# Designing a minibinder for a 2Fe-2S ferredoxin

The target is a 2Fe-2S ferredoxin from Cytophagales.

Target sequence: MPRILIRNLNDKVVTAKDNSTSILNIIHESGIDWMHACGAKGRCTSCKMIVHEGLDKMGEDSEAEKRFRAMGRLKDNQRLACQNQLTADLEVSVAEENKFPHMNYSE

Starting binder: GEEEEPDLTEEEEKKAIKMHKEMSAIVASGKNSVERMKELIKKYGKEDFIKLILKDWAENPISKIQKLIKQVLFNN

Predicted starting complex, target first:
């Protein structure tokens, strides 16, 4: 099963138990709060991940990612957790602007 | 037919993130949390609270913050 390593959350590893759901759902089901602001529907960029490893294996941008990338709201090394399924091992970070004060991040 | 909802503008996204982070800070402090949360909701107004928080959380609540929101909404 593929897994997600979240570098700036003390290298927390999350393993997918079900690959039919979004990366955002996998993260939330593991008990980790992750920012989102549009109902996880690809109508904003708040659920973005900074992808350090595995980006080349994630496949093509969704329509939402194409749109926000064209606007300059999503950088080349970023993907939306709500618009992608976990199909290969990833290493990601939480963007600084999306950090929650109630969470303990490393870095 | 049904129309897809429009994208959040960059300003709407920033406002929503800011409200989420302010709510999170109240949770993190653990002091006077119910009263401070009521004040925060009053500051943003009921319409923005519904749009920016409740609709956002319909399928994916921020679980640690949701516990406090339930106290605010249902313990009156």

All structures and effects on binding described here are computed predictions, with no laboratory measurement behind them.

## D7Y, K21Y, S24Y and D56S

Q: What happens when the starting binder, the first parent, takes D7Y, K21Y, S24Y and D56S?

A: Predicted affinity decreases. In the binder's opening loop, Y7 gives up the salt bridge to target R67. On helix 1, Y21 gains contact with target M35, K99 and F100, but Y24 loses serine's hydrogen bonds to H102. On helix 3, S56 drops aspartate's hydrogen bonds to target H36 and the A37–G39 backbone. The lost polar contacts may outweigh the added packing, though no single change can be blamed.

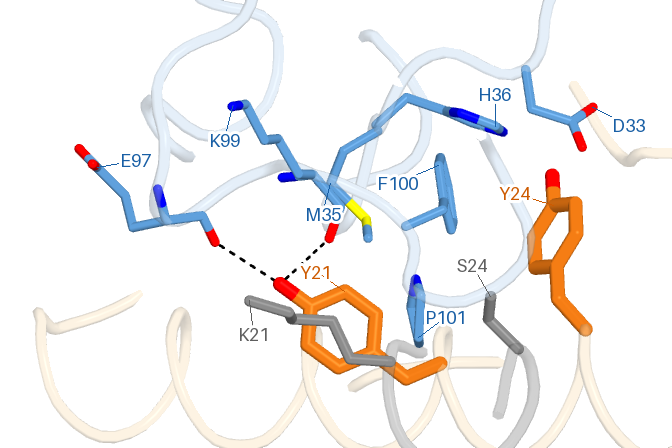
K21Y and S24Y near target M35, E97 and K99–P101, with old side chains gray, new ones orange and target residues blue. Dashes in these pictures mark polar contacts in a single prediction; only those that persist from model to model count as bonds in the text.

## Q66F

Q: How does Q66F, on binder helix 4, affect binding?

A: It is predicted to diminish binding. Neither glutamine nor phenylalanine holds a lasting target contact. Binder S24 loses its hydrogen bonds to target H102 and its contact with P101, suggesting an indirect effect.

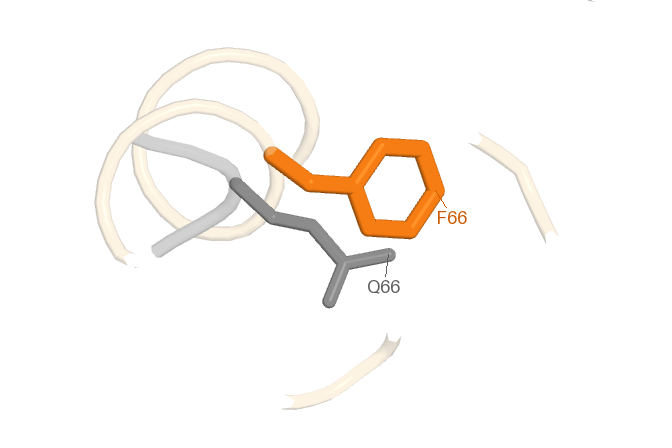
Q66F, with the old binder overlaid on the new pose and no target residue near enough to draw.

## D7E and E59Q

Q: What comes of pairing the loop changes D7E and E59Q?

A: Predicted affinity is lower than the parent's. Binder E7 keeps the salt bridge to target R67 and the contact with F68, while Q59 only grazes target K41. Binder E13 loses packing against target S46, and binder D56 its hydrogen bond to the C38 backbone. This design cannot separate the two changes.

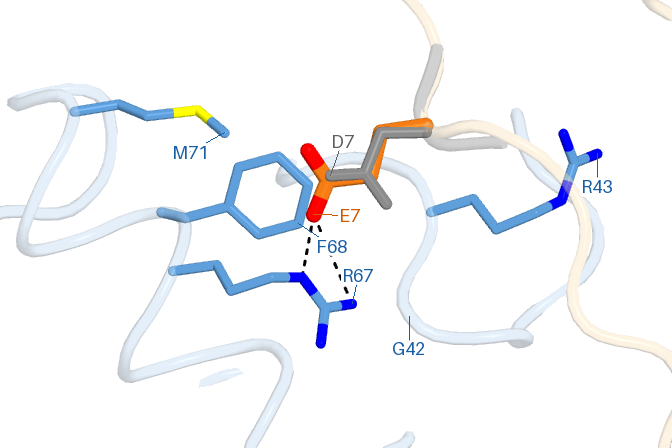
D7E beside target R43, R67, F68 and M71.

## A25K

Q: What does A25K do on helix 1?

A: The change is expected to reduce affinity. Lysine touches target P101, as alanine did, and finds no partner for its charge. Binder D56 gains a salt bridge to target R43 but leaves H36, and binder S24 loses its hydrogen bond to the H102 backbone.

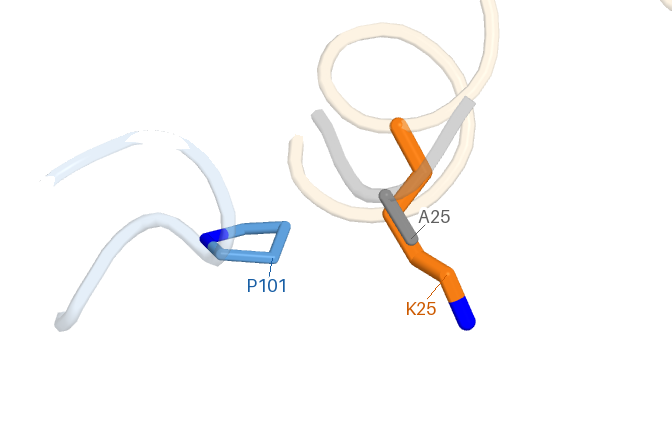
A25K next to target P101.

## E59Q

Q: How does E59Q fare alone?

A: Predicted affinity decreases. Binder E59 has no persistent target contact, and Q59 merely brushes target K41. Nearby, binder D56 loses hydrogen bonds to target H36 and the C38 backbone. Removing a negative charge near target K41 may also weaken a longer-range attraction.

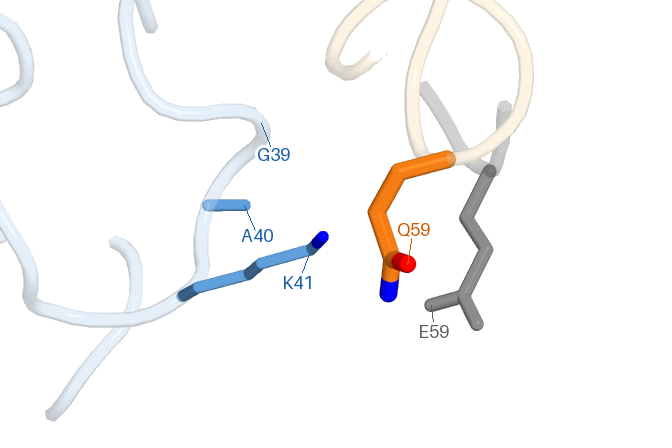
E59Q near target G39, A40 and K41.

## K21D and K64I

Q: What follows from K21D on helix 1 with K64I on helix 4?

A: Predicted affinity is far lower, and the binder docks differently. Binder K21 had hydrogen-bonded to the target's E97 backbone and leaned against P101, whereas D21 pairs with target R73. Binder I64 meets target F100 and P101 in place of H102. The charge reversal may encourage the new pose, but neither change is tested alone.

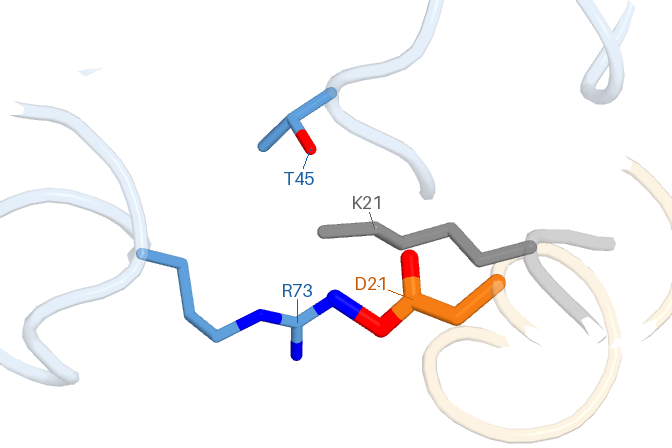
K21D with target T45 and R73, the old binder overlaid on the new pose.

## D7E, D56Y, N60E and I65E

Q: How does the parent respond to D7E, D56Y, N60E and I65E?

A: Together they are predicted to diminish binding. Binder E7 retains the salt bridge to target R67, while Y56 trades aspartate's hydrogen bonds for packing against target C38 and R43. Binder E60 loses asparagine's hydrogen bonds to target H28 and H36, and E65 abandons target F100 and H102. A carboxylate is probably a poor substitute for isoleucine against those rings, although its share of the loss is unknown.

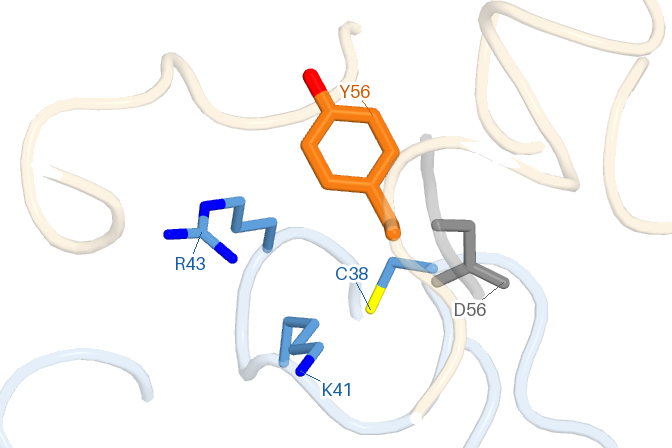
D56Y near target C38, K41 and R43, the old binder overlaid on the new pose.

## K55T

Q: What is the effect of K55T on helix 3?

A: It is expected to reduce affinity. Lysine's light touch on target G39 disappears with the shorter threonine. Binder D56 also loses its hydrogen bond to the target's C38 backbone, and binder K64 leaves H102. The branched threonine, less suited to helices, may unsettle this segment.

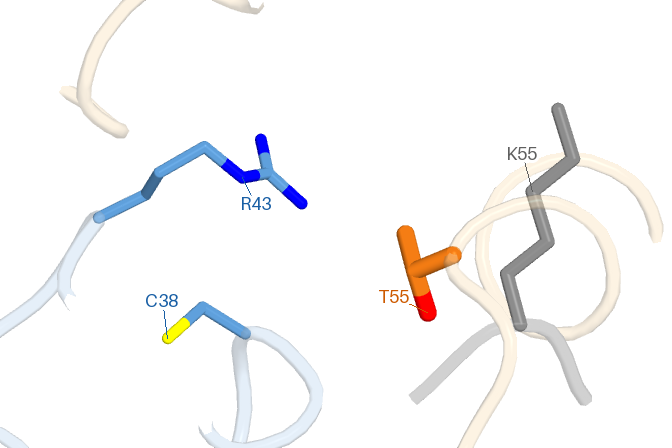
K55T near target C38 and R43.

## E4F

Q: What about E4F, near the binder's N-terminus?

A: Predicted affinity is lower. Neither side chain settles against the target, so the ring adds no packing. Binder D56 shifts from target H36 to a salt bridge with R43, but the contacts offer no clear explanation for the loss.

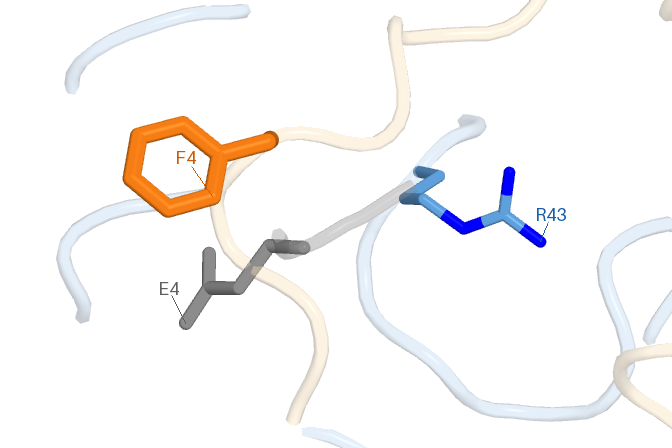
E4F near target R43.

## A25L and N60E

Q: How do A25L and N60E behave together?

A: Predicted affinity is essentially unchanged, so the starting binder remains the parent. Binder L25 covers target H102 as well as P101, while E60 gives up the hydrogen bonds to target H28 and H36 and just skims G39. A gain and a loss may be cancelling.

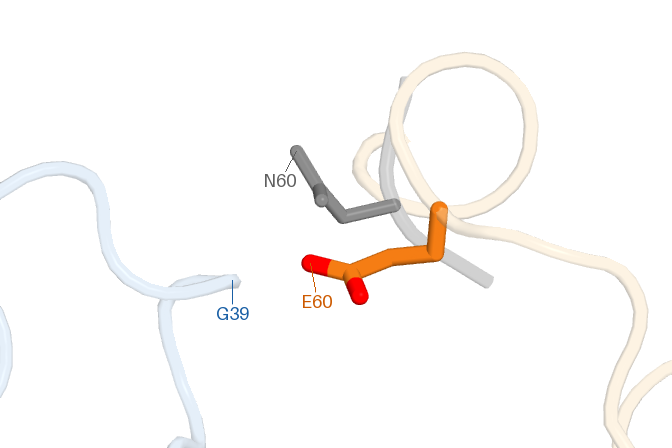
N60E near target G39, the old binder overlaid on the new pose.

## E4N, L54Y, D56Y and N60E

Q: Where do E4N, L54Y, D56Y and N60E leave the design?

A: Predicted affinity stays about level, and the parent is retained. Binder positions 4 and 54 remain out of regular contact. Y56 rests against target C38 and K41, and E60 is barely in reach of G39. The original hydrogen bonds of binder D56 and N60 therefore appear dispensable in this combination.

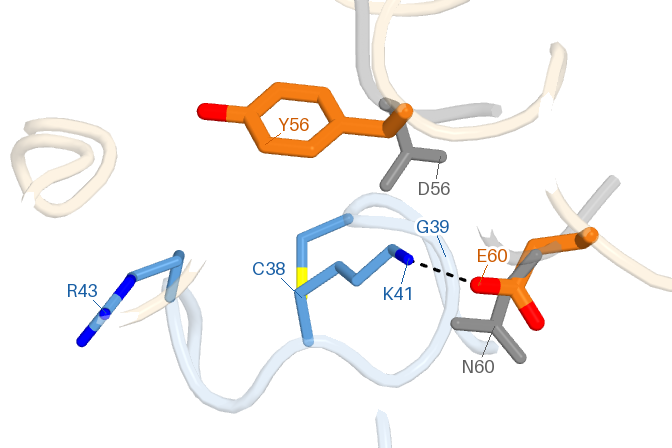
D56Y and N60E near target C38, G39, K41 and R43, the old binder overlaid on the new pose.

## M19F, I53M, D56Y and N60E

Q: What results from M19F, I53M, D56Y and N60E?

A: This set is predicted to boost binding and becomes the parent. Binder Y56 makes a backbone hydrogen bond with target H36, while E60 has no regular contact. On helix 1, binder A16 now meets target A37, and H20 meets H36 and A37, although S24 loses its hydrogen bonds to H102.

Binder F19 (helix 1) and M53 (helix 3) form no lasting target contacts. Since D56Y and N60E brought no gain in earlier combinations, these hydrophobic changes may help by adjusting how the helices sit, but neither is isolated.

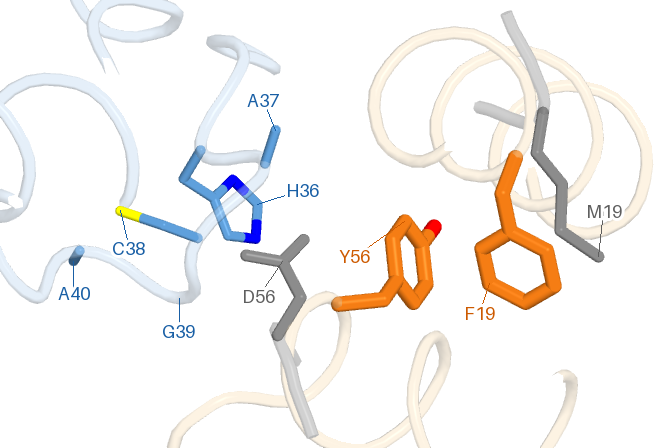
D56Y and M19F with target H36–A40.

## A25L and V27L

Q: What do A25L and V27L do to helix 1 of this parent?

A: Predicted affinity increases, and both are carried forward. Binder A25 hardly reached target P101 and H102, whereas L25 sits against both rings. Binder position 27 stays off the interface. Elsewhere, binder E59 gains a hydrogen bond to target H28, and K55 moves from A37 to G39. Leucine's nonpolar reach plausibly suits P101 and H102, though V27L may contribute.

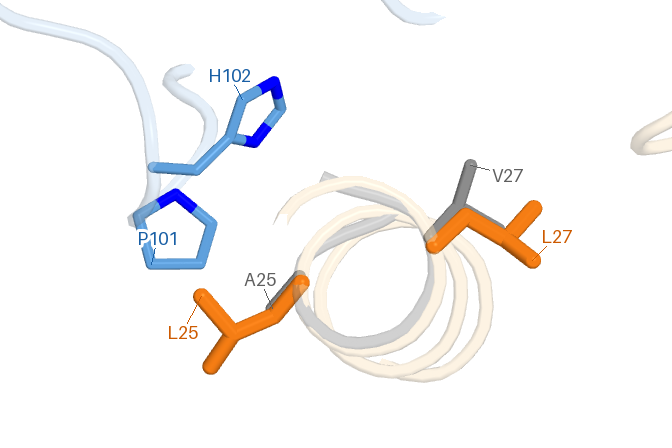
A25L and V27L with target P101 and H102.

## L8Y

Q: How does L8Y in the opening loop perform?

A: It is expected to enhance affinity, and this design becomes the parent. Binder Y8 preserves leucine's packing against target C38 and C44 and its backbone hydrogen bonds with R43 and R73. It also lies against R43. A flat ring can pair well with arginine, and this one apparently fits without displacing other contacts.

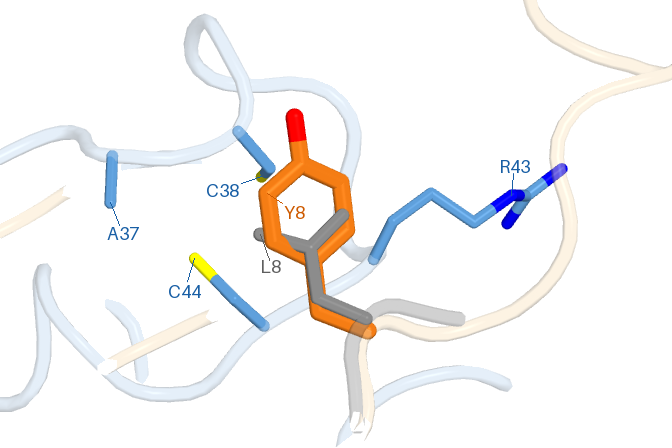
L8Y among target A37, C38, R43 and C44.

## D7E

Q: What does D7E do by itself in this parent?

A: Predicted affinity decreases. Glutamate keeps the salt bridge to target R67 and the contact with F68. However, binder E13, A16 and H20 lose packing against target S46, A37 and H36, respectively, even as binder Y56 gains contact with H36. The longer side chain may nudge helix 1 out of place.

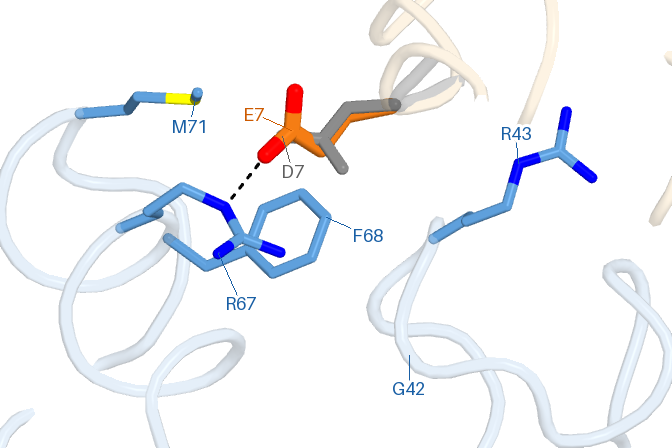
D7E near target G42, R43, R67, F68 and M71.

## Y8W

Q: How does Y8W compare with the parent?

A: Predicted affinity is lower. Tryptophan keeps tyrosine's contacts and extends to target A37, and binder Y56 gains contact with H36 and A37. Yet binder A16, H20 and K21 lose packing against target A37, H36 and M35, respectively. The larger ring may crowd out helix 1.

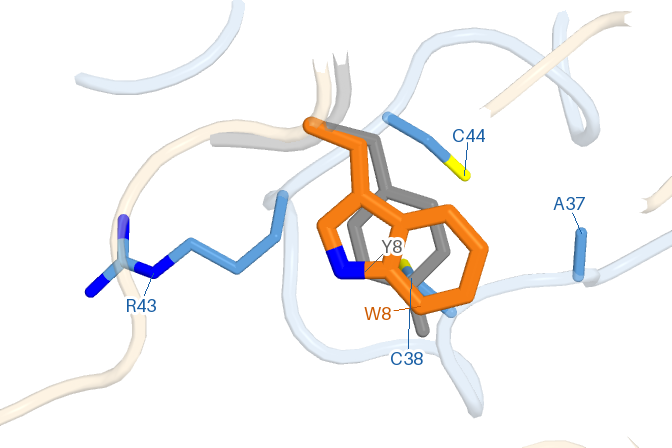
Y8W among target A37, C38, R43 and C44.

## The final design

The best design carries L8Y, M19F, A25L, V27L, I53M, D56Y and N60E. Its predicted affinity is far higher than the starting binder's, and its interface is modelled with confidence.

Final binder: GEEEEPDYTEEEEKKAIKFHKEMSLILASGKNSVERMKELIKKYGKEDFIKLMLKYWAEEPISKIQKLIKQVLFNN

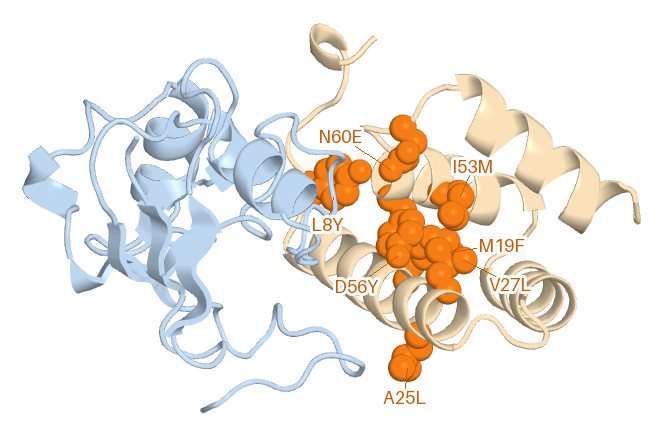
The final complex, with the target pale blue, the binder pale orange and changed side chains as orange spheres.

## What this target wants

In the binder's opening loop, the predictions favor a short acid, D7, for target R67, and tyrosine over leucine or tryptophan at position 8, against target C38, R43 and C44.

Helix 1 carries much of the modelled interface. Binder E13 hydrogen-bonds to target T45 and S46 and pairs with R73, while A16, I17 and H20 cover target M35–A37. Binder K21 reaches the E97 backbone, the small polar S24 bonds to H102, and nonpolar L25 covers P101 and H102.

Binder K55, Y56 and E59 hold the target's H36–G39 loop and H28. The predictions also favor F19, L27, M53 and E60, but only as parts of combinations.

They argue against lengthening binder D7, neutralizing E59, threonine at 55, lysine at 25, phenylalanine at 4 or 66, and especially K21D combined with K64I. Extra bulk appears to pay only where it leaves the neighboring contacts in place.